User: What chemical problem does this site on peptidyl-tRNA hydrolase pose for an antibody Fv?

The target sequence is: MKQVICMRHDLKMRRGKQIAQGAHASMAFLSDRLREKGAISLDDFSEVERTWLSAAFAKVCCRIDSEDELMEIHDKAVAAGLEVHLITDSGRTEFHGQPTRTCLAIGPDLAEKIDEITGHLQLL

The starting design is: VH: QVQLVQSGAEVKKPGASVKVSCKASGYTFTDFLMNWVRQAPGQGLEWMGEIHPDSGSTYYDEKFQGRVTMTRDTSISTAYMELSRLRSDDTAVYYCARAVPTTRGAFNYWGQGTTVTVSS VL: DIQMTQSPSFLSASVGDRVTITCRASQSVSYFLAWYQQKPEKAPKRLIYKASTLSSGVPSRFSGSGSGTEFTLTISSLQPEDFATYYCQQYYSFSVTFGQGTKLEIK

A model of the two together, with the target as the first chain:
Amino acid sequence: MKQVICMRHDLKMRRGKQIAQGAHASMAFLSDRLREKGAISLDDFSEVERTWLSAAFAKVCCRIDSEDELMEIHDKAVAAGLEVHLITDSGRTEFHGQPTRTCLAIGPDLAEKIDEITGHLQLL
Amino acid sequence: QVQLVQSGAEVKKPGASVKVSCKASGYTFTDFLMNWVRQAPGQGLEWMGEIHPDSGSTYYDEKFQGRVTMTRDTSISTAYMELSRLRSDDTAVYYCARAVPTTRGAFNYWGQGTTVTVSS
Amino acid sequence: DIQMTQSPSFLSASVGDRVTITCRASQSVSYFLAWYQQKPEKAPKRLIYKASTLSSGVPSRFSGSGSGTEFTLTISSLQPEDFATYYCQQYYSFSVTFGQGTKLEIK
């Protein structure tokens, strides 16, 4: 099992910004459920998600070079029934004040399911 | 419990400005997006823009660029929407609406609405 | 702007009926679609987000389906309190847009 983070390399974000964006993406399946419901329990997780959380917690970071490529990966992952979380930066400190799609996370899920979507991407 | 309580009804003349407030309670104000949506009498819903209360960053629908200003005061957990150069077709109910930051634009809580009437 | 078109604009039904409302987007919005219920002189209430995820506290008789350009809201057994106007809303674009609404009336 793994989670895959797809990061826009073309945005030329500083290393610290990339790490923060990736952390947002990785946490999103947890934090979004918590914020929506006000609480979270083990019943809010699939068996795959619980297994990933209790094991090696594997994450893979892949390179994306455009918004179009990012959204193509997003749409394919959603169509495959995978958990997908897209991160939009507000643009306050970068990107000329414009909201900007910076990265996404896929999963956690079975590695072979995710590989059908992201297996061709270059590692970051 | 989450609540969004808006300021009271306003009657304005064409050319004036209006500023509507939205006081949030029951959650950490800076952790969620605030949006403004209006509804003209007998009409559908029209999104106007968003503000990120932690940073004050805004994003407006193009129709309202140059006429709308969204602000907030984090010390009193209150968001504001100001619309200038009012016209009679700005007569509407104005709602504030909260969104989760990562899903932006799916509004899970709404204020009660503020009626703004623009007439000569 | 991404245009959202609902059908039908008006729907007359009886308590206990199964009701279906459709929403079409002028271009793909992926799964970034929400459904709202609005009663007269009240604020909208979110029913569904992410095309098919039920909001907390919403009865299970409401369900959503679809992706891309075609979406459906279904009420499996209509209750008296379900007579309202329903709106779809895309949030794929940073400029959010709503459908024109579907008014559901008692037959």
């Amino acid at each position: 099992m793994k989670q895959v983070i797809c990061m826009r390399h073309d945005l030329k974000m500083r290393r610290g910004k990339q790490i923060a964006q990736g952390a947002h993406a990785s946490m999103a399946f947890l934090s979004d459920r918590l914020r929506e419901k006000g609480a979270i329990s083990l019943d809010d997780f699939s068996e795959v998600e619980r297994t990933w959380l209790s094991a090696a917690f594997a994450k893979v970071c892949c390179r994306i070079d455009s918004e179009d490529e990012l959204m193509e990966i997003h749409d394919k992952a959603v169509a495959a029934g995978l958990e997908v979380h897209l991160i939009t930066d507000s643009g306050r400190t970068e990107f000329h004040g414009q909201p900007t799609r910076t990265c996404l996370a896929i999963g956690p899920d079975l590695a072979e399911k995710i590989d059908e979507i992201t297996g061709h991407l270059q590692l970051l | 419990q989450v609540q969004l309580v808006q300021s009271g009804a306003e009657v304005k003349k064409p050319g004036a400005s209006v500023k509507v407030s939205c006081k949030a309670s029951g959650y950490t104000f800076t952790d969620f997006l605030m949006n403004w949506v209006r509804q003209a009498p007998g009409q559908g819903l029209e999104w106007m823009g968003e503000i990120h209360p932690d940073s004050g960053s805004t994003y407006y629908d193009e129709k309202f660029q140059g006429r709308v200003t969204m602000t907030r005061d984090t010390s009193i957990s209150t968001a504001y929407m100001e619309l200038s150069r009012l016209r009679s077709d700005d007569t509407a109910v104005y709602y504030c609406a909260r969104a989760v930051p990562t899903t932006r634009g799916a509004f899970n809580y709404w204020g009660q609405g503020t009626t703004v009437t623009v007439s000569s | 702007d991404i245009q959202m078109t609902q059908s039908p604009s008006f729907l007359s039904a009886s308590v206990g009926d199964r009701v279906t409302i459709t929403c079409r987007a002028s271009q793909s919005v992926s799964y970034f679609l929400a459904w709202y219920q609005q009663k007269p002189e009240k604020a909208p209430k979110r029913l569904i987000y992410k095309a098919s995820t039920l909001s907390s506290g919403v009865p299970s008789r409401f369900s959503g389906s679809g992706s891309g350009t075609e979406f459906t809201l279904t009420i499996s057994s209509l209750q008296p309190e379900d007579f309202a106007t329903y709106y779809c809303q895309q949030y794929y674009s940073f400029s959010v847009t709503f459908g024109q609404g579907t008014k559901l009336e008692i037959k």

Model: The site mixes charged side chains with small nonpolar patches across helices, strands and loops, so a binder must cover the patches while leaving polar groups paired or in water. All structures and effects here come from a prediction model, and real binding may differ. Numbering is sequential along each chain, not by an antibody scheme.

User: What does heavy-chain T30D do?

Model: Thr30, in CDR-H1, has no lasting contact with the target. Predicted binding is essentially unchanged. Aspartate finds no partner either, and the starting design stays.

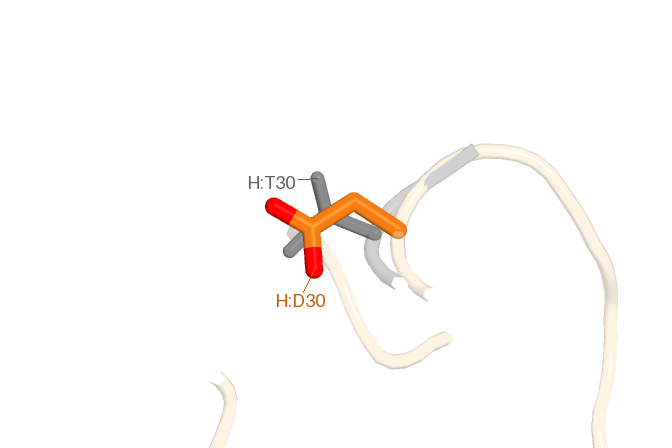
Heavy-chain T30D, with no target residue near enough to draw; close-ups show old side chains gray, new ones orange and target residues blue. Here and below, any dashes link polar atoms that lie close in one sampled model; only those that persist from model to model count as bonds in the text.

User: And heavy-chain D31E+T102N+R104F?

Model: Asp31 has no steady partner. In CDR-H3, Thr102 hydrogen-bonds to target Asp32, and Arg104 lies against target Thr88 and Pro99. This design is a far poorer predicted binder. It cannot be placed reliably on the target, so its contacts are unknown and no single substitution takes the blame.

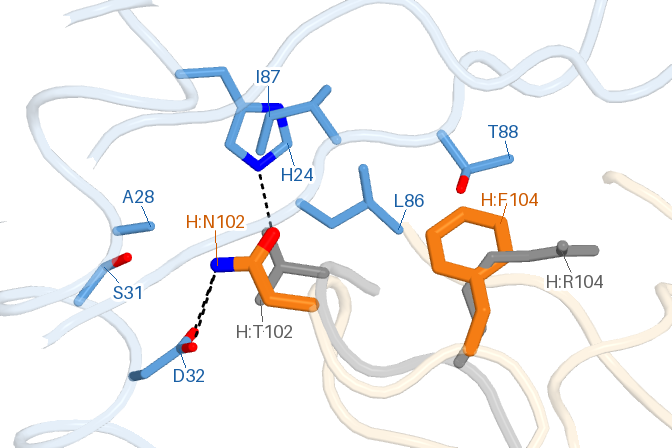
Heavy-chain T102N+R104F near target His24, Asp32 and Thr88.

User: What about heavy-chain R98Y+R104L?

Model: Arg98 makes no regular contact, while Arg104 covers target Thr88 and Pro99. The calculation strongly disfavors the pair, and no dependable complex emerges. Removing two arginines may alter the shape or charge balance of CDR-H3.

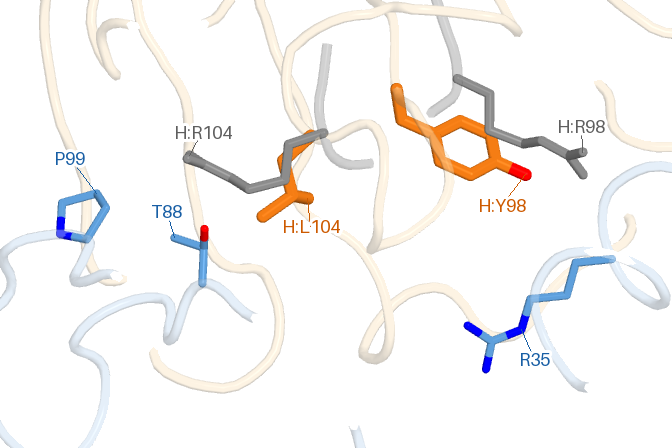
Heavy-chain R98Y+R104L with target Arg35, Thr88 and Pro99.

User: How does heavy-chain N108R with light-chain S30N+F32E fare?

Model: Heavy-chain Asn108 grazes target Glu36. In light-chain CDR-L1, Ser30 hydrogen-bonds to target Asp75, and Phe32 rests on target His74 and Leu86. Predicted binding is much weaker, with an uncertain arrangement. Burying a carboxylate against leucine could be costly, though that substitution is not isolated.

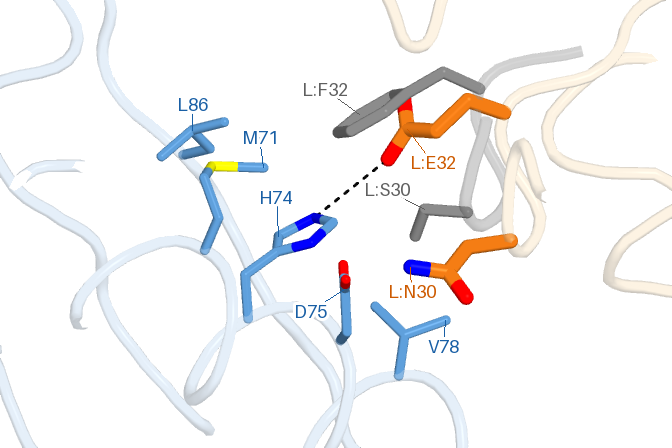
Light-chain S30N+F32E with target His74, Asp75 and Leu86.

User: And heavy-chain V100R with light-chain Y92D+F94W?

Model: Heavy-chain Val100 brushes target Asp32, Arg35 and Glu36. In light-chain CDR-L3, Tyr92 touches target Met71 and makes a backbone hydrogen bond to target Arg101, while Phe94 sits against target Thr88, Pro99 and Arg101. The design ranks far worse and has no trustworthy placement. Disturbed aromatic packing is one possible cause.

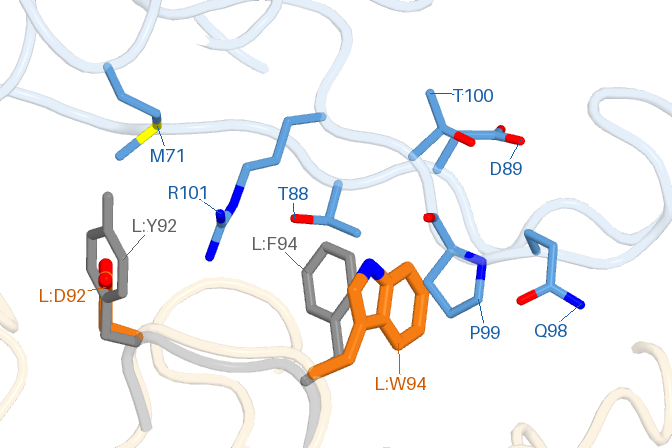
Light-chain Y92D+F94W, overlaid on the earlier design's pose, with target Met71, Thr88, Pro99 and Arg101.

User: What happens with heavy-chain R104D and light-chain Y31L+Y49N?

Model: Heavy-chain Arg104 meets target Thr88 and Pro99. Light-chain Tyr31 covers target His74 and Val78 and hydrogen-bonds to the backbone of target Val84; light-chain Tyr49, in the framework, leans on target Glu36. Predicted binding is greatly reduced. The model settles on no clear complex, perhaps because three contact points change together.

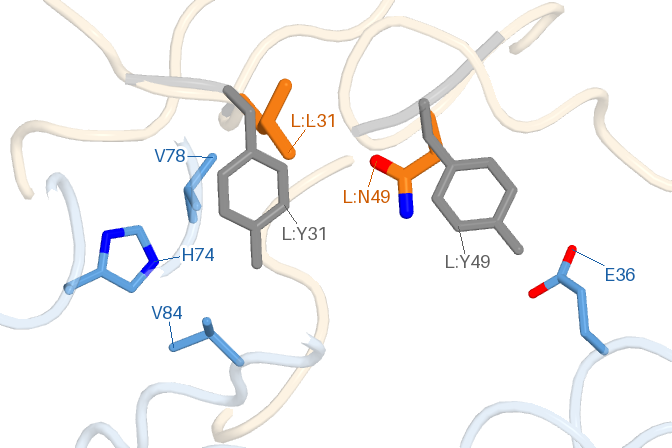
Light-chain Y31L+Y49N with target Glu36, His74, Val78 and Val84.

User: What of heavy-chain S55N with light-chain Y31F+F32Y?

Model: Heavy-chain Ser55, in CDR-H2, touches target Arg92, and the two light-chain rings lie around target His74. The design ranks about the same and is not kept.

Heavy-chain Asn55 adds a backbone hydrogen bond to target Arg92, and light-chain Tyr32 hydrogen-bonds to target His74. Light-chain Phe31 retains only target Val78, and light-chain Ser30 loses its bond to target Asp75. Gains and losses plausibly cancel.

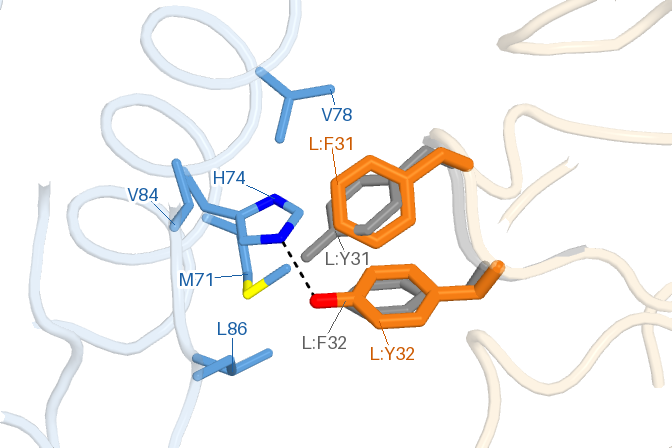
Light-chain Y31F+F32Y with target His74, Val78, Val84 and Leu86.

User: And heavy-chain V100T alone?

Model: Val100 only skims target Asp32, Arg35 and Glu36. The calculation has no real preference. Threonine, similar in size, makes no steady contact, suggesting there is little here to lose.

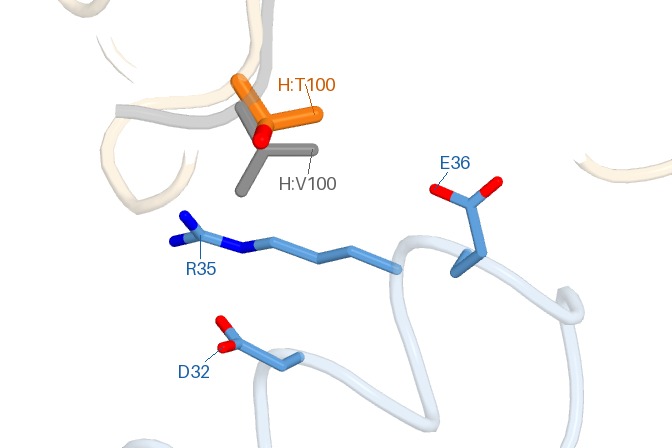
Heavy-chain V100T with target Asp32, Arg35 and Glu36.

User: How about light-chain S30N+Y31F+Y49R?

Model: Ser30 bonds to target Asp75, Tyr31 meets target His74, Val78 and Val84, and Tyr49 contacts target Glu36. The result is a much poorer predicted binder, without a reliable pose. Arginine might seem a natural partner for that glutamate, but nearby opposite charges do not guarantee a fit, and the cause remains unresolved.

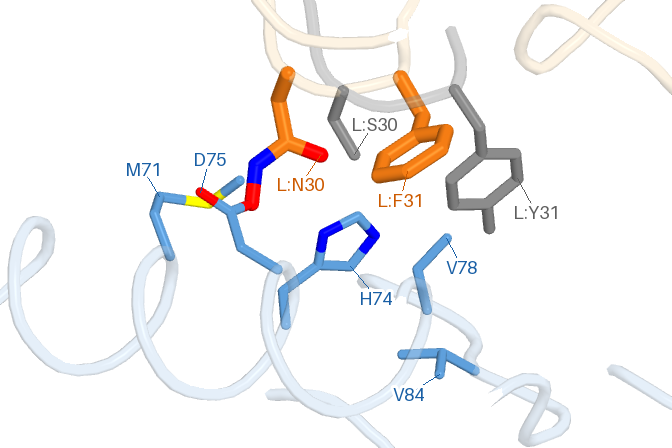
Light-chain S30N+Y31F with target His74, Asp75 and Val78.

User: What does light-chain S30A+S56T do?

Model: Ser30 hydrogen-bonds to target Asp75, and Ser56, in CDR-L2, lightly touches target Glu36 and Lys37. Predicted binding is weaker. Ala30 merely grazes target His74 and Asp75, while Thr56 behaves like serine. The missing hydroxyl is a plausible cause, although an earlier design loses the same bond, amid other gains, without net cost.

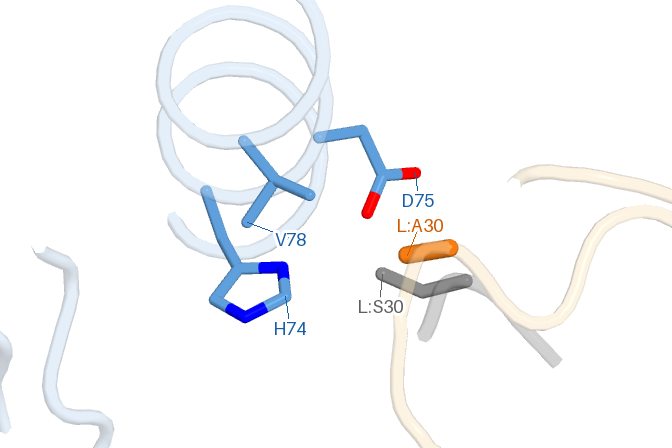
Light-chain S30A with target His74, Asp75 and Val78.

User: And light-chain Y31I?

Model: Tyr31 lies on target His74 and Val78 and bonds to the backbone of target Val84. Predicted binding is improved over the start, making this the best design so far.

Ile31 gives up the hydrogen bond but keeps both packing partners, and heavy-chain Val100 and Pro101 now settle against target Arg35. A compact, branched side chain may suit this helical patch and let the antibody sit more snugly.

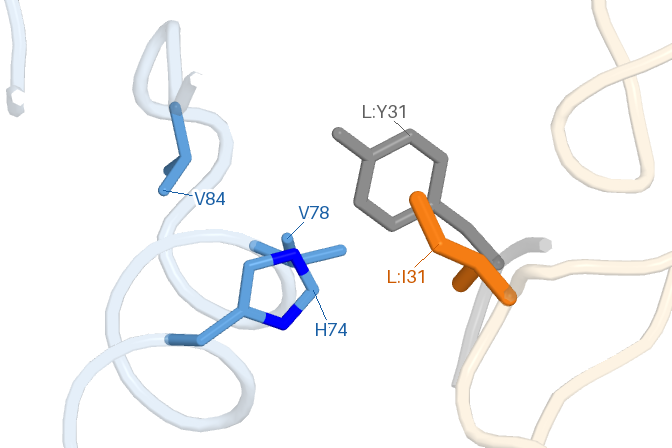
Light-chain Y31I with target His74, Val78 and Val84.

User: With Ile31 carried forward, what does light-chain Y92F do?

Model: Tyr92 here makes just its backbone hydrogen bond to target Arg101. Predicted binding stays level, so the substitution is not adopted. Phe92 keeps that bond and rests against target Met71 and Arg101, so the hydroxyl appears dispensable.

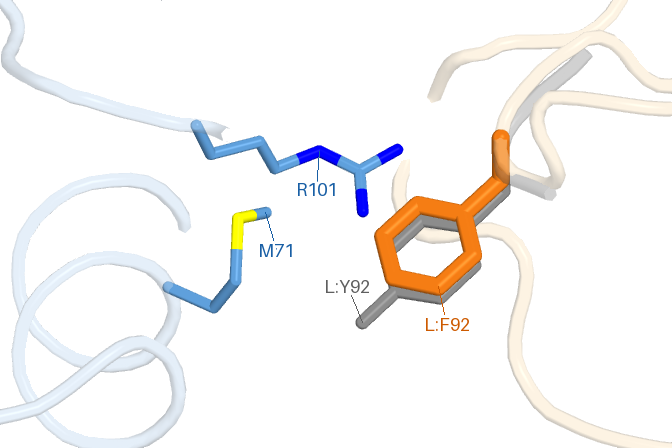
Light-chain Y92F with target Met71 and Arg101.

User: What about heavy-chain P53F+V100W?

Model: Pro53, in CDR-H2, has no steady partner, and Val100 now contacts target Arg35 and Glu36. The pair is favored by the calculation and joins the best design so far.

Trp100 lies against target Arg35, while Phe53 makes no lasting contact. Target Arg35 gains a salt bridge with heavy-chain Asp31 but loses packing from heavy-chain Phe32 and Pro101. Light-chain Ser56 gains packing and a backbone hydrogen bond with target Glu36. An indole ring suits arginine's flat, charged group, which may help, but neither substitution is tested alone.

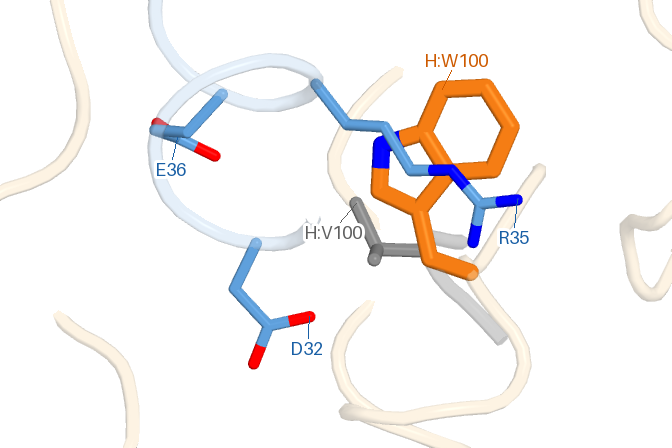
Heavy-chain V100W with target Asp32, Arg35 and Glu36.

User: And heavy-chain P101E+A106G with light-chain Y92F?

Model: Heavy-chain Pro101 grazes target Arg35, heavy-chain Ala106 has no steady contact, and light-chain Tyr92 has its backbone bond to target Arg101. This is a better predicted binder, and all three substitutions carry forward.

Heavy-chain Glu101 hydrogen-bonds to the side chain and backbone of target Ser90, despite the like charge of target Asp89 nearby. Heavy-chain Gly106 has no partner, and light-chain Phe92 packs against target Met71 and Arg101. Heavy-chain Thr102 trades target Asp32 for contact with target His24 and a backbone-to-backbone bond with target Thr88. Heavy-chain Asp54 gains a salt bridge to target Arg92, while heavy-chain Arg104 leaves target Pro99. CDR-H3 seems to reseat itself.

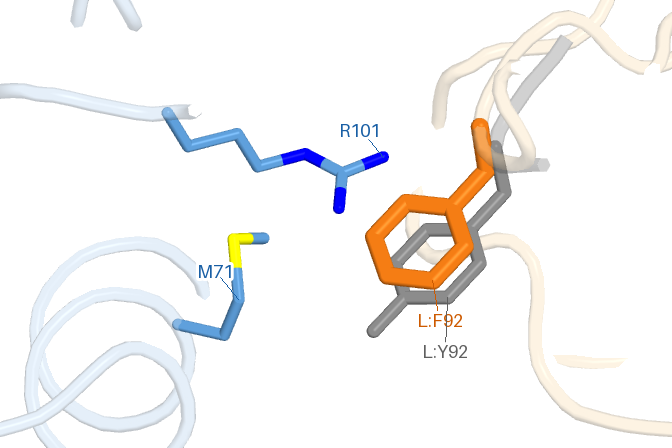
Light-chain Y92F beside target Met71 and Arg101.

User: How does light-chain I31M+F94L fare?

Model: Ile31 covers target His74 and Val78, and Phe94 spans target Thr88, Pro99 and Arg101. The design ranks far worse than the best design so far. Met31 keeps both partners, but Leu94 reaches only target Pro99, and the heavy-chain Asp54 salt bridge disappears. Losing the broad ring is the likelier cause, though methionine may contribute.

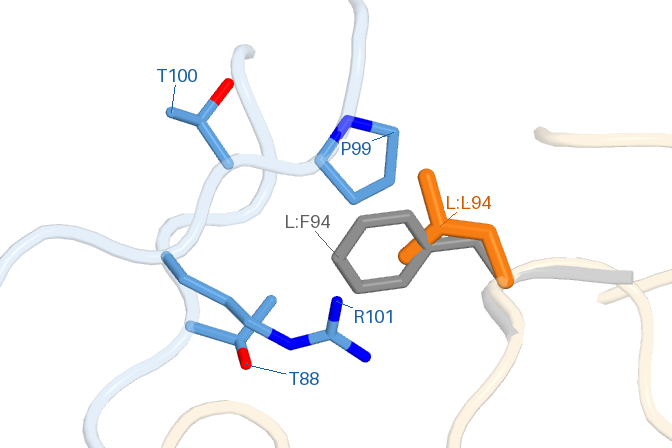
Light-chain F94L with target Thr88, Pro99, Thr100 and Arg101.

User: What about the reversions heavy-chain E101P and light-chain F92Y?

Model: Heavy-chain Glu101 bonds to target Ser90, and light-chain Phe92 contacts target Met71 and Arg101. Predicted binding is about unchanged, so the best design so far stands.

Tyrosine keeps the phenylalanine's contacts, but proline only brushes target Arg35, and the heavy-chain Asp54 salt bridge is lost. Those polar bonds thus seem to add little overall. Of the three substitutions adopted together, only heavy-chain A106G remains, which points to glycine, perhaps through backbone flexibility.

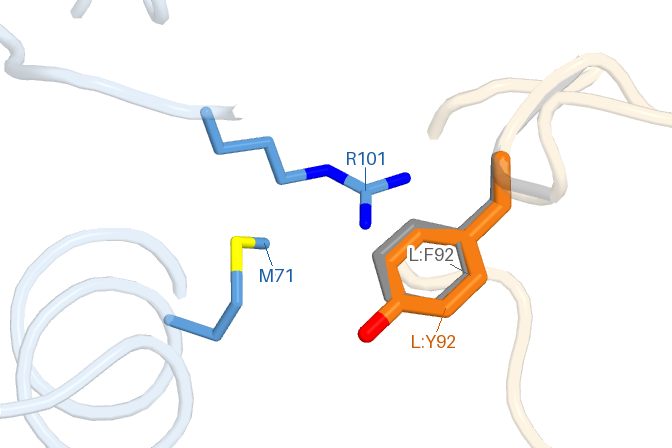
Light-chain F92Y with target Met71 and Arg101.

User: And heavy-chain M34I?

Model: Met34, in CDR-H1, makes no steady target contact. The design ranks about equally and is not kept. Isoleucine likewise stays out of the interface.

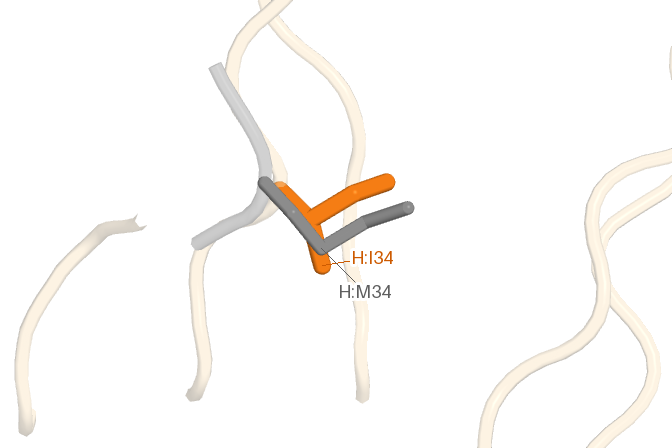
Heavy-chain M34I, with no target residue close enough to show.

User: Which design is best overall?

Model: It carries heavy-chain P53F+V100W+P101E+A106G and light-chain Y31I+Y92F. It is a far better predicted binder than the start, with a confidently modelled interface.

Its sequence is: VH: QVQLVQSGAEVKKPGASVKVSCKASGYTFTDFLMNWVRQAPGQGLEWMGEIHFDSGSTYYDEKFQGRVTMTRDTSISTAYMELSRLRSDDTAVYYCARAWETTRGGFNYWGQGTTVTVSS VL: DIQMTQSPSFLSASVGDRVTITCRASQSVSIFLAWYQQKPEKAPKRLIYKASTLSSGVPSRFSGSGSGTEFTLTISSLQPEDFATYYCQQYFSFSVTFGQGTKLEIK

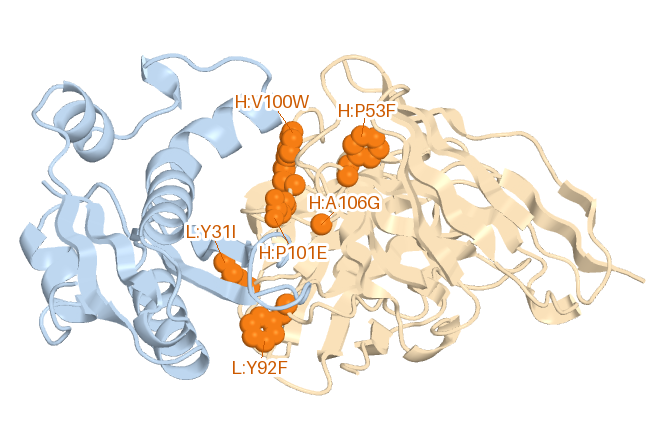
The whole final complex, with the target pale blue, the binder pale orange and side chains that differ from the start as orange spheres.

User: What does this target want from a binder?

Model: On the light chain, the predictions favor compact, nonpolar Ile31 against target His74 and Val78, an aromatic ring at 32 beside it, and probably the Ser30 hydroxyl for target Asp75. Light-chain position 92 accepts phenylalanine or tyrosine, while Phe94 spans target Thr88, Pro99 and Arg101. Light-chain Arg46, Tyr49 and Ser56 surround target Glu36, the arginine forming a salt bridge.

On the heavy chain, they favor designs with Trp100 against target Arg35, accompanied by Phe53, and with Gly106 in a loop whose Thr102 and Thr103 hydrogen-bond to target Thr88 and Asp32, respectively. CDR-H2 covers target Ser90, Arg92 and Pro99.

They disfavor every design replacing heavy-chain Arg104 or light-chain Ser30, Tyr49 or Phe94, although those substitutions always come with others, and Arg104 is not a steady contact in the final complex. Preserving close packing appears a safer guide than adding hydrogen bonds.